The binder covers a face of the Actinomycetes sensory transduction regulator that is built mostly from β-strands, with nonpolar and small polar side chains lying among arginines, aspartates and glutamates. The starting design, a 68-residue minibinder, lays two helices across this surface. All structures and binding effects described here come from computation, not measurement.

Target sequence: MTHDETARGETARGEAAHGGATRGAATSQEASTTARLLAAAREALELYHDVRVDDDGALSFRHGEVPCAVQAMQLAEGLVVLSLTCVVAWDLPSDDRLAQSAAERAGQGLFGTLGVVREERGMDVLLRYAFPAEGLSPAALSTLLMLVVSTASQLRSELLSEAAGQ

Starting design: MSFQEALRLYLFLRLRYFLFGGDGDGDEEFKAELREAEVVFFRELKPRLREFMAEEDDDDDRRRRRRR

The two are predicted to dock like this:
């Protein structure tokens, strides 16, 4: 009658106490981690932006003329990411040359993946970057977020100028 | 579908594509599924950011929104 099993049970107590699906969904520790990462991201972004905290904890703001959102979520056990999405441009002409130019310009960048979404009103361009943020220093996190939103802003300027000339 | 659900699905498919993409049966099917999830995610993103997008189309609620 020793405490061998008790030590293991207590270590896992926070997860094992759930009555639902705990592995693929938010747990107490995942919820705490995502909240900390979002708070750190909010703090970094508020140096330059008016940040709105949405109902689900996501952050919404504008960098220059670029609307942006940040969300945190667990994608796998031990993998919590921050996902930054920047809406570079919207309602552009659905023009293959413009889409190709956007891809070429984005390919010259260091951070962020370009998305082109075609809908009824035309073509929307977004820059997205999802990264494991746990363990980043506050300074590294701040620098990374600002590099991505600045890249999105520069892409927007270039694309809108090109679209206007077409 | 909620914004969080759409983002989770999209990121999950990006991760799955990284693990299986580029060299397998159904590569085009994975790419199509990923593109569809990106569209769905962006459709959930836009309403969230609508107030920041109004400068380019300042009446998107009244004219563009489907009203019946």
């Amino acid at each position: 009658m020793t405490h061998d099993e008790t030590a293991r049970g207590e270590t896992a107590r926070g997860e094992a106490a759930h009555g639902g699906a705990t592995r693929g969904a938010a747990t107490s520790q995942e919820a705490s981690t995502t909240a900390r990462l979002l708070a750190a991201a909010r703090e970094a972004l508020e140096l330059y932006h008016d940040v709105r905290v949405d109902d689900d904890g996501a952050l919404s703001f504008r960098h220059g003329e670029v609307p942006c959102a940040v969300q945190a979520m667990q994608l796998a056990e031990g993998l919590v990411v921050l996902s930054l999405t920047c809406v570079v441009a919207w309602d552009l002409p659905s023009d293959d040359r413009l889409a190709q130019s956007a891809a070429e310009r984005a390919g010259q960048g260091l951070f962020g993946t370009l998305g082109v979404v075609r809908e009824e009103r035309g073509m929307d361009v977004l820059l997205r970057y999802a990264f494991p943020a746990e363990g980043l220093s506050p300074a590294a996190l701040s620098t990374l977020l600002m590099l991505v939103v600045s890249t999105a802003s520069q892409l927007r300027s270039e694309l809108l100028s090109e679209a206007a000339g077409q | 579908m909620s914004f969080q659900e759409a983002l989770r699905l999209y990121l999950f498919l990006r991760l799955r594509y990284f693990l299986f993409g580029g060299d397998g049966d159904g590569d085009e099917e994975f790419k199509a599924e990923l593109r569809e999830a990106e569209v769905v995610f962006f459709r959930e993103l836009k309403p969230r950011l609508r107030e920041f997008m109004a400068e380019e189309d300042d009446d998107d609620d009244r004219r563009r929104r489907r009203r019946r």

Each design edits the template, meaning the best binder so far, which is initially the starting design.

Swapped into the template, Leu49Val is predicted to impair binding severely. In the second helix, Leu49 rests against the target's Ser60, Pro67, Cys68 and Ala69, whereas the valine variant has no reliable bound pose. Valine is also nonpolar, but it is shorter and less suited to a helix, so it may fail to fill this site.

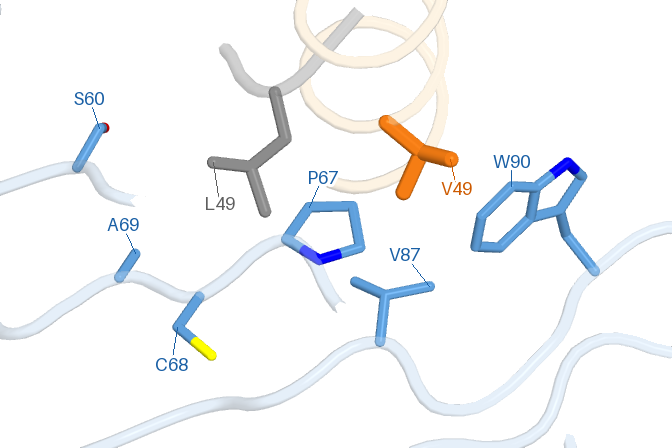
Leu49Val near the target's Ser60, Pro67, Cys68 and Ala69, with the old side chain gray, the new one orange and target residues blue. In every panel, a dashed line is a polar contact in that particular model; some don't hold up in repeat predictions, and the text doesn't count them.

With Arg48Glu+Glu55Gln+Glu56Tyr, the binder is expected to bind far more weakly than the template, and its placement is uncertain. Arg48 normally forms salt bridges with the target's Asp54 and Asp56, Glu55 pairs with the target's Arg62, and the binder's Glu56 has no lasting contact. Putting an acid beside those aspartates is a plausible cause, though the edits are not separated.

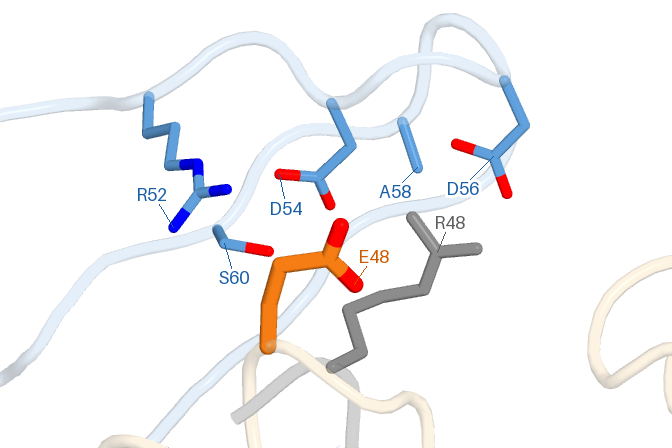
Arg48Glu beside the target's Arg52, Asp54 and Asp56.

In brief, the prediction for Gln4Arg+Arg8Gln+Glu38Arg is much worse. In the template's first helix, Gln4 grazes the target and Arg8 lies against target Met73, while Glu38 in the second helix pairs with target Arg128. No dependable pose emerges after editing. The charge reversal at position 38 could turn attraction into repulsion, but the other edits may contribute.

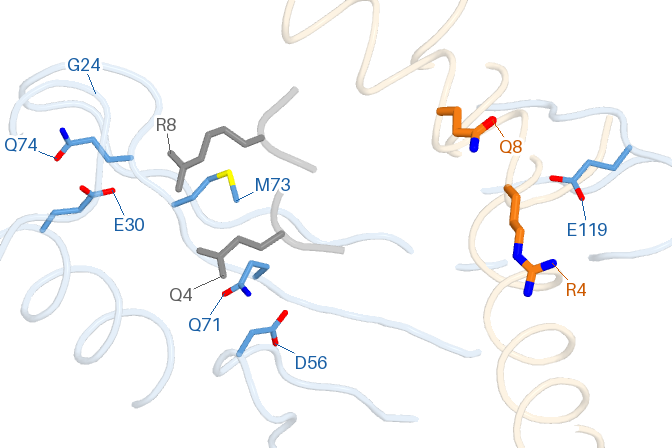
Arg8Gln and Gln4Arg, overlaid on the template's pose, near the target's Glu30, Asp56, Gln71 and Met73.

The binder with Arg8His+Val39Phe+Glu56Asp+Asp57Thr is a weaker predicted hit than the template. His8 keeps the contact with target Met73 and adds a hydrogen bond to the backbone of target Gln74. Phe39 presses on the target's Val117 and Glu119, which valine only brushes. Binder positions 56 and 57 remain unengaged, and Glu55 loses its salt bridge to target Arg62. With gains alongside that loss, the contacts do not clearly explain the decline.

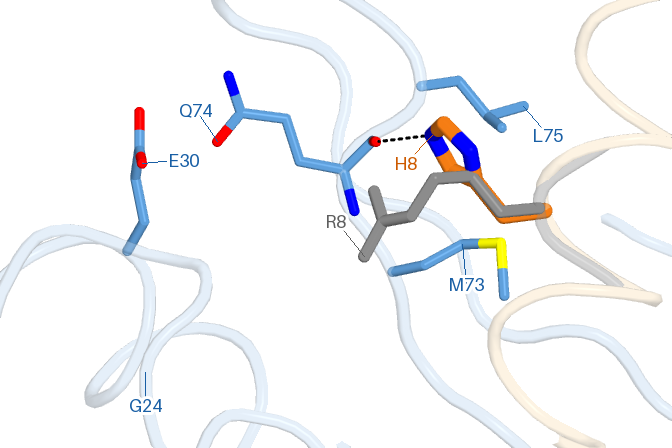
Arg8His beside the target's Met73, Gln74 and Leu75.

With Leu11Gln, predicted affinity drops sharply. Leu11, in the first helix, sits against the target's Leu75, and the glutamine variant cannot be placed with confidence. This template may depend on that nonpolar contact, which an amide would replace poorly.

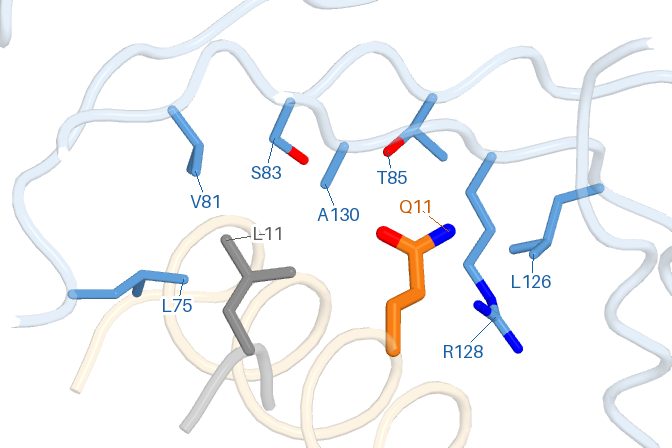
Leu11Gln, overlaid on the template's pose, near the target's Leu75, Ser83 and Arg128.

Introduced into the template, Phe3Leu+Leu49Tyr+Glu51Ile greatly impairs modelled binding, leaving no trustworthy pose. The original residues meet the target at Gln71, the patch around Pro67, and Arg52, respectively. Tyrosine may be too bulky for the leucine site, and isoleucine cannot keep the salt bridge to Arg52, but neither effect is isolated.

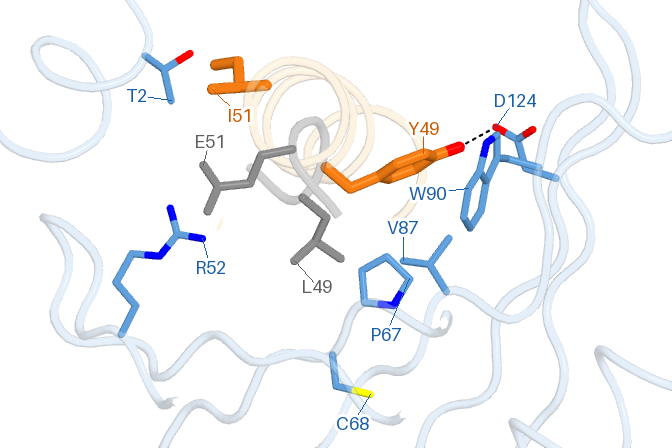
Leu49Tyr and Glu51Ile near the target's Arg52, Pro67, Cys68 and Trp90.

The design carrying Phe3Glu+Glu38Ala+Arg43Leu+Glu56Gln is computed to bind much more weakly, with no settled position on the target. It removes the ring that lies on target Gln71, along with the charges that pair Glu38 with target Arg128 and Arg43 with target Glu119. Losses on both helices may add up.

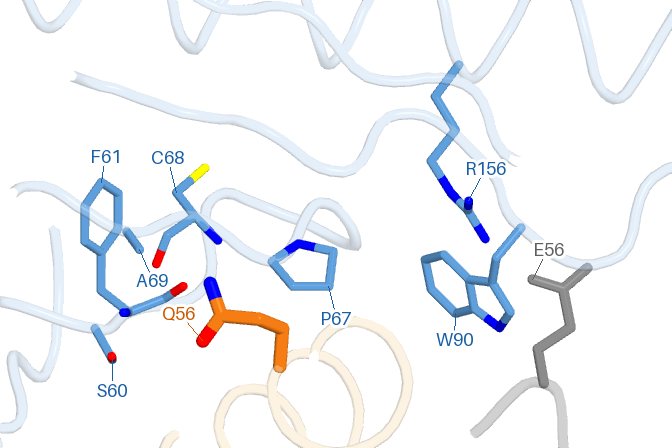
Glu56Gln, overlaid on the template's pose, with the target's Ser60, Phe61, Pro67 and Trp90.

The computed verdict on Arg14Tyr+Arg43Tyr+Arg48Thr+Glu56Trp is far worse, and no reliable complex results. Replacing Arg14 takes a positive charge away from the target's Arg128, which could help. However, Arg43 and Arg48 give up their salt bridges to the target's Glu119, Asp54 and Asp56, which may outweigh any relief.

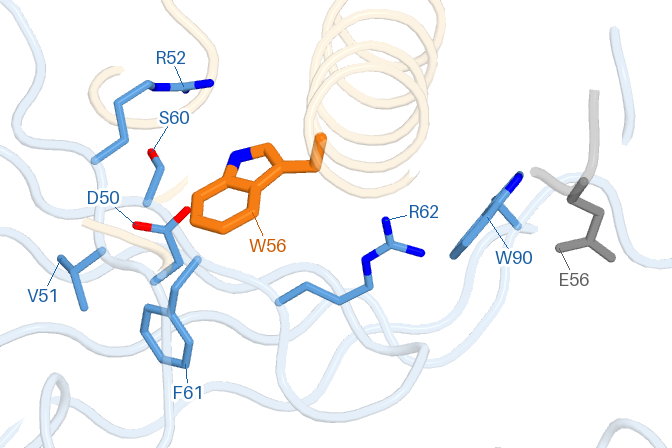
Glu56Trp, overlaid on the template's pose, near the target's Asp50, Arg52 and Arg62.

The binder with Phe42Thr is a stronger predicted hit and becomes the template. Phe42, in the second helix, contacts the target's Val117, Asp124 and Leu126, and threonine keeps all but Leu126. The binder's Glu38, Val39 and Leu45 now settle against the target's Val117, Glu119 and Val87, respectively, although Glu55 loses its bridge to target Arg62. The smaller side chain seems to let its neighbors sit closer to the strands.

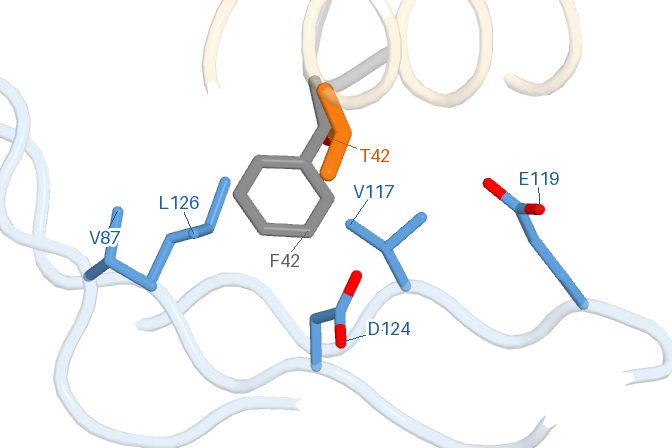
Phe42Thr beside the target's Val117, Asp124 and Leu126.

After Phe52Asp, affinity is expected to fall steeply. The ring of Phe52, further along that helix, lies across the target's Arg52, Ser60, Phe61, Arg62 and Pro67, whereas aspartate yields no convincing pose. Despite the nearby arginines, this site appears to need broad nonpolar coverage more than a negative charge.

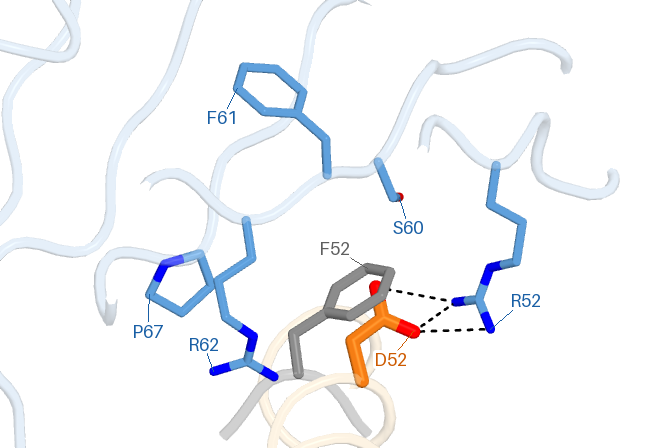
Phe52Asp among the target's Arg52, Ser60, Phe61, Arg62 and Pro67.

Placed in the template, Arg48Asn is predicted to weaken binding greatly, and the pose becomes uncertain. Short, neutral asparagine cannot reproduce arginine's salt bridges to the target's Asp54 and Asp56. This single edit suggests that reach and positive charge matter here, consistent with the earlier designs containing glutamate or threonine.

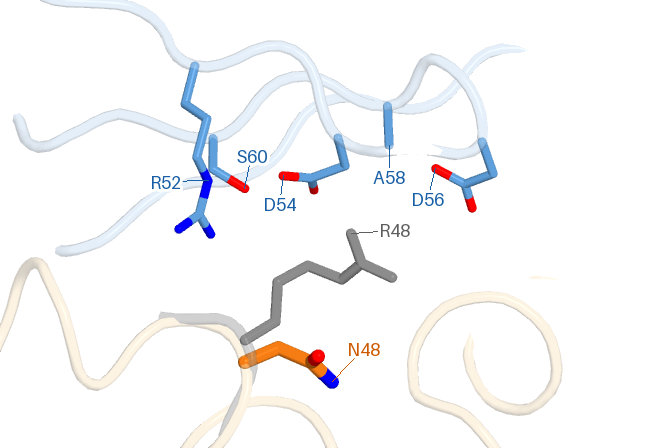
Arg48Asn near the target's Arg52, Asp54 and Asp56.

With Phe3Leu+Gln4Asn+Tyr10Phe+Arg14Glu, the binder is modelled to bind more strongly, and all four edits pass into the template. Leu3 and Asn4 preserve packing and hydrogen bonding with target Gln71, and Phe10 still lies on target Arg128. Glu14 replaces a like-charge encounter with that arginine by a salt bridge, an appealing explanation that is not tested alone. The pose also shifts: Lys46 and Leu49 reach target Trp90 and Val39 reaches target Val117, while Leu7 leaves target Ser83, Leu45 leaves target Val87, and Arg48 loses its backbone hydrogen bond with target Arg52.

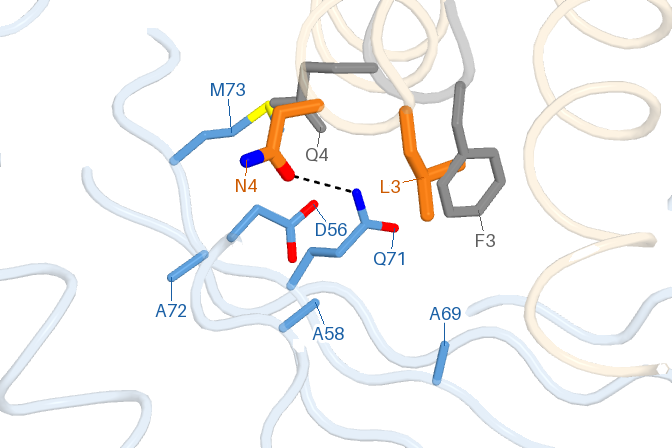
Gln4Asn and Phe3Leu near the target's Asp56, Gln71 and Met73.

Put briefly, Leu11Glu is much worse in prediction. The leucine touches the target's Leu75 and Ala130 in this template, and the glutamate variant finds no dependable pose. Bringing a charge into those nonpolar surroundings may be costly in this arrangement.

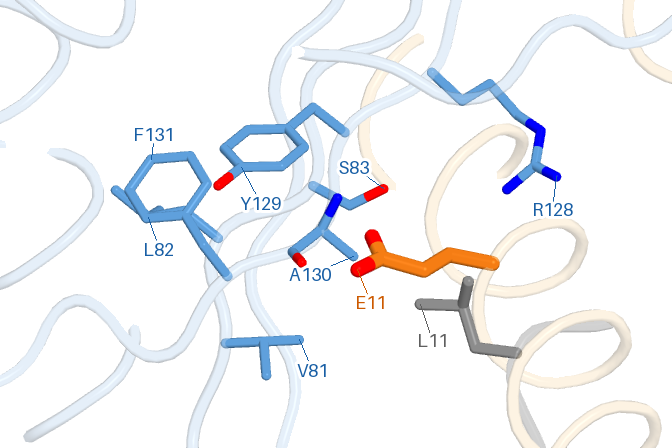
Leu11Glu, overlaid on the template's pose, near the target's Ser83, Arg128 and Ala130.

The binder with Phe12Gln+Pro47Ala+Asp57Glu is a stronger computed hit and takes over as the template. Gln12 only skims target Leu75, position 47 has no steady contact before or after, and Glu57 loses the aspartate's salt bridge to target Arg62. Elsewhere, Leu3 and Asn4 gain backbone-mediated hydrogen bonds with the target's Gln71 and Asp56, Thr42 reaches target Leu126, and Val39 leaves target Val117. The edited residues' own contacts do not explain the gain. Removing a proline from the second helix may help indirectly, since alanine favors a regular helix.

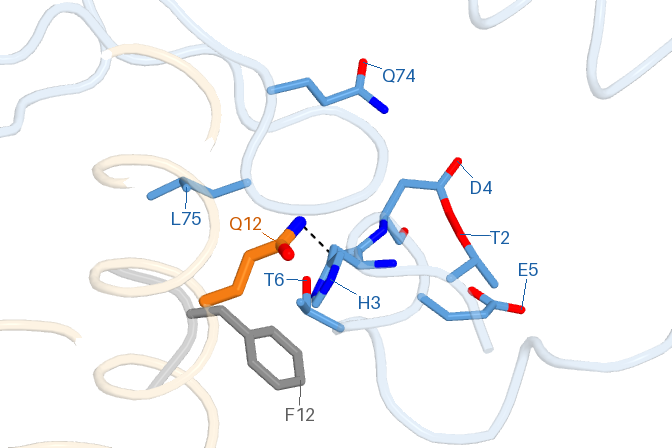
Phe12Gln near the target's Gln74 and Leu75.

When Leu11Glu is made in this template, predicted affinity stays about the same, and the edit is not kept. Glu11 trades leucine's contact with target Leu75 for packing on Met73, a hydrogen bond to Ser83 and a salt bridge with Arg128, all on the target. These partners apparently compensate, so the cost of an identical edit depends on the rest of the binder.

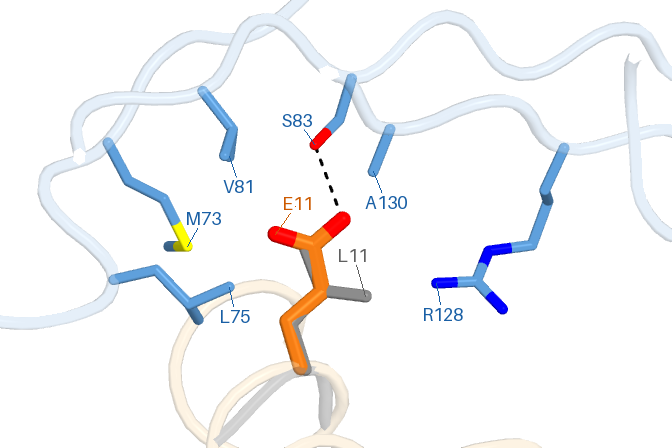
Leu11Glu among the target's Met73, Leu75, Ser83 and Arg128.

Swapped into the template, Leu7Ser+Gln12Lys+Lys46Arg+Arg50Met leaves modelled binding essentially unchanged and is not carried forward. Ser7 exchanges packing on the target's Gln71 and Met73 for a hydrogen bond to Gln71, and Lys12 settles on target Leu75. Arg46 keeps the salt bridges to the target's Asp91 and Asp124, while Met50 stays on target Trp90 but gives up its bridge to Asp91. The binder's Leu11 and Leu49 gain contacts as Leu3 and Asn4 lose some, so the effects may cancel.

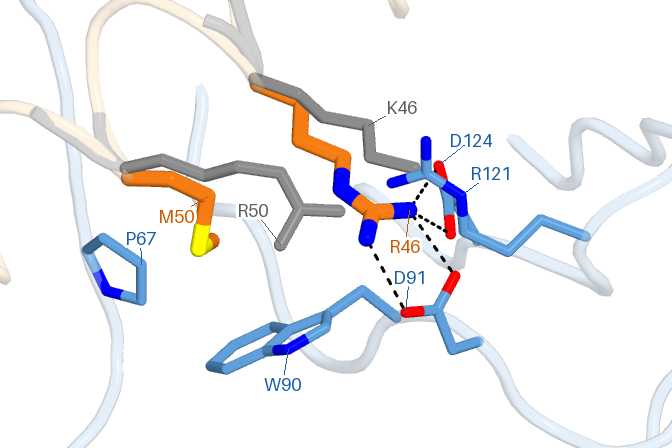
Lys46Arg and Arg50Met beside the target's Trp90, Asp91 and Asp124.

The best design overall carries Phe3Leu+Gln4Asn+Tyr10Phe+Phe12Gln+Arg14Glu+Phe42Thr+Pro47Ala+Asp57Glu. It is predicted to bind far better than the starting design, with a confidently modelled interface.

Final sequence: MSLNEALRLFLQLELRYFLFGGDGDGDEEFKAELREAEVVFTRELKARLREFMAEEEDDDDRRRRRRR

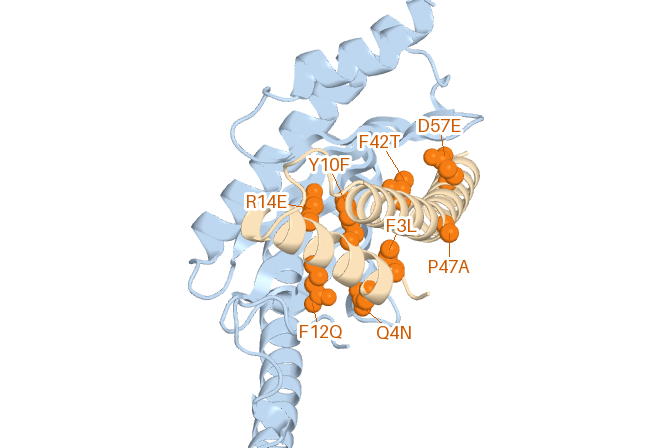
The final complex, with the target pale blue, the binder pale orange and side chains that differ from the start as orange spheres.

On the binder's second helix, the predictions favor a long positive side chain at 48 for the target's Asp54 and Asp56, leucine at 49 for the patch around target Pro67, and a large nonpolar ring at 52 over the target's Ser60 and Phe61. At 42 they prefer compact threonine to phenylalanine. Single edits support each of these choices. With less direct support, they favor positive residues at 43 and 46, facing the target's Glu119, Asp91 and Asp124, and alanine over proline at 47.

On the first helix, the favored arrangement has positions 3 and 4 packing and hydrogen bonding with target Gln71, and an aromatic residue at 10 and an acid at 14 meeting target Arg128, though this evidence comes from combined edits. Leucine is the safest choice at 11, where glutamate is tolerated in only one of the templates tried. The predictions argue against removing the charge at 48, shortening the leucine at 49, placing an acid at 52, or stripping several salt bridges at once.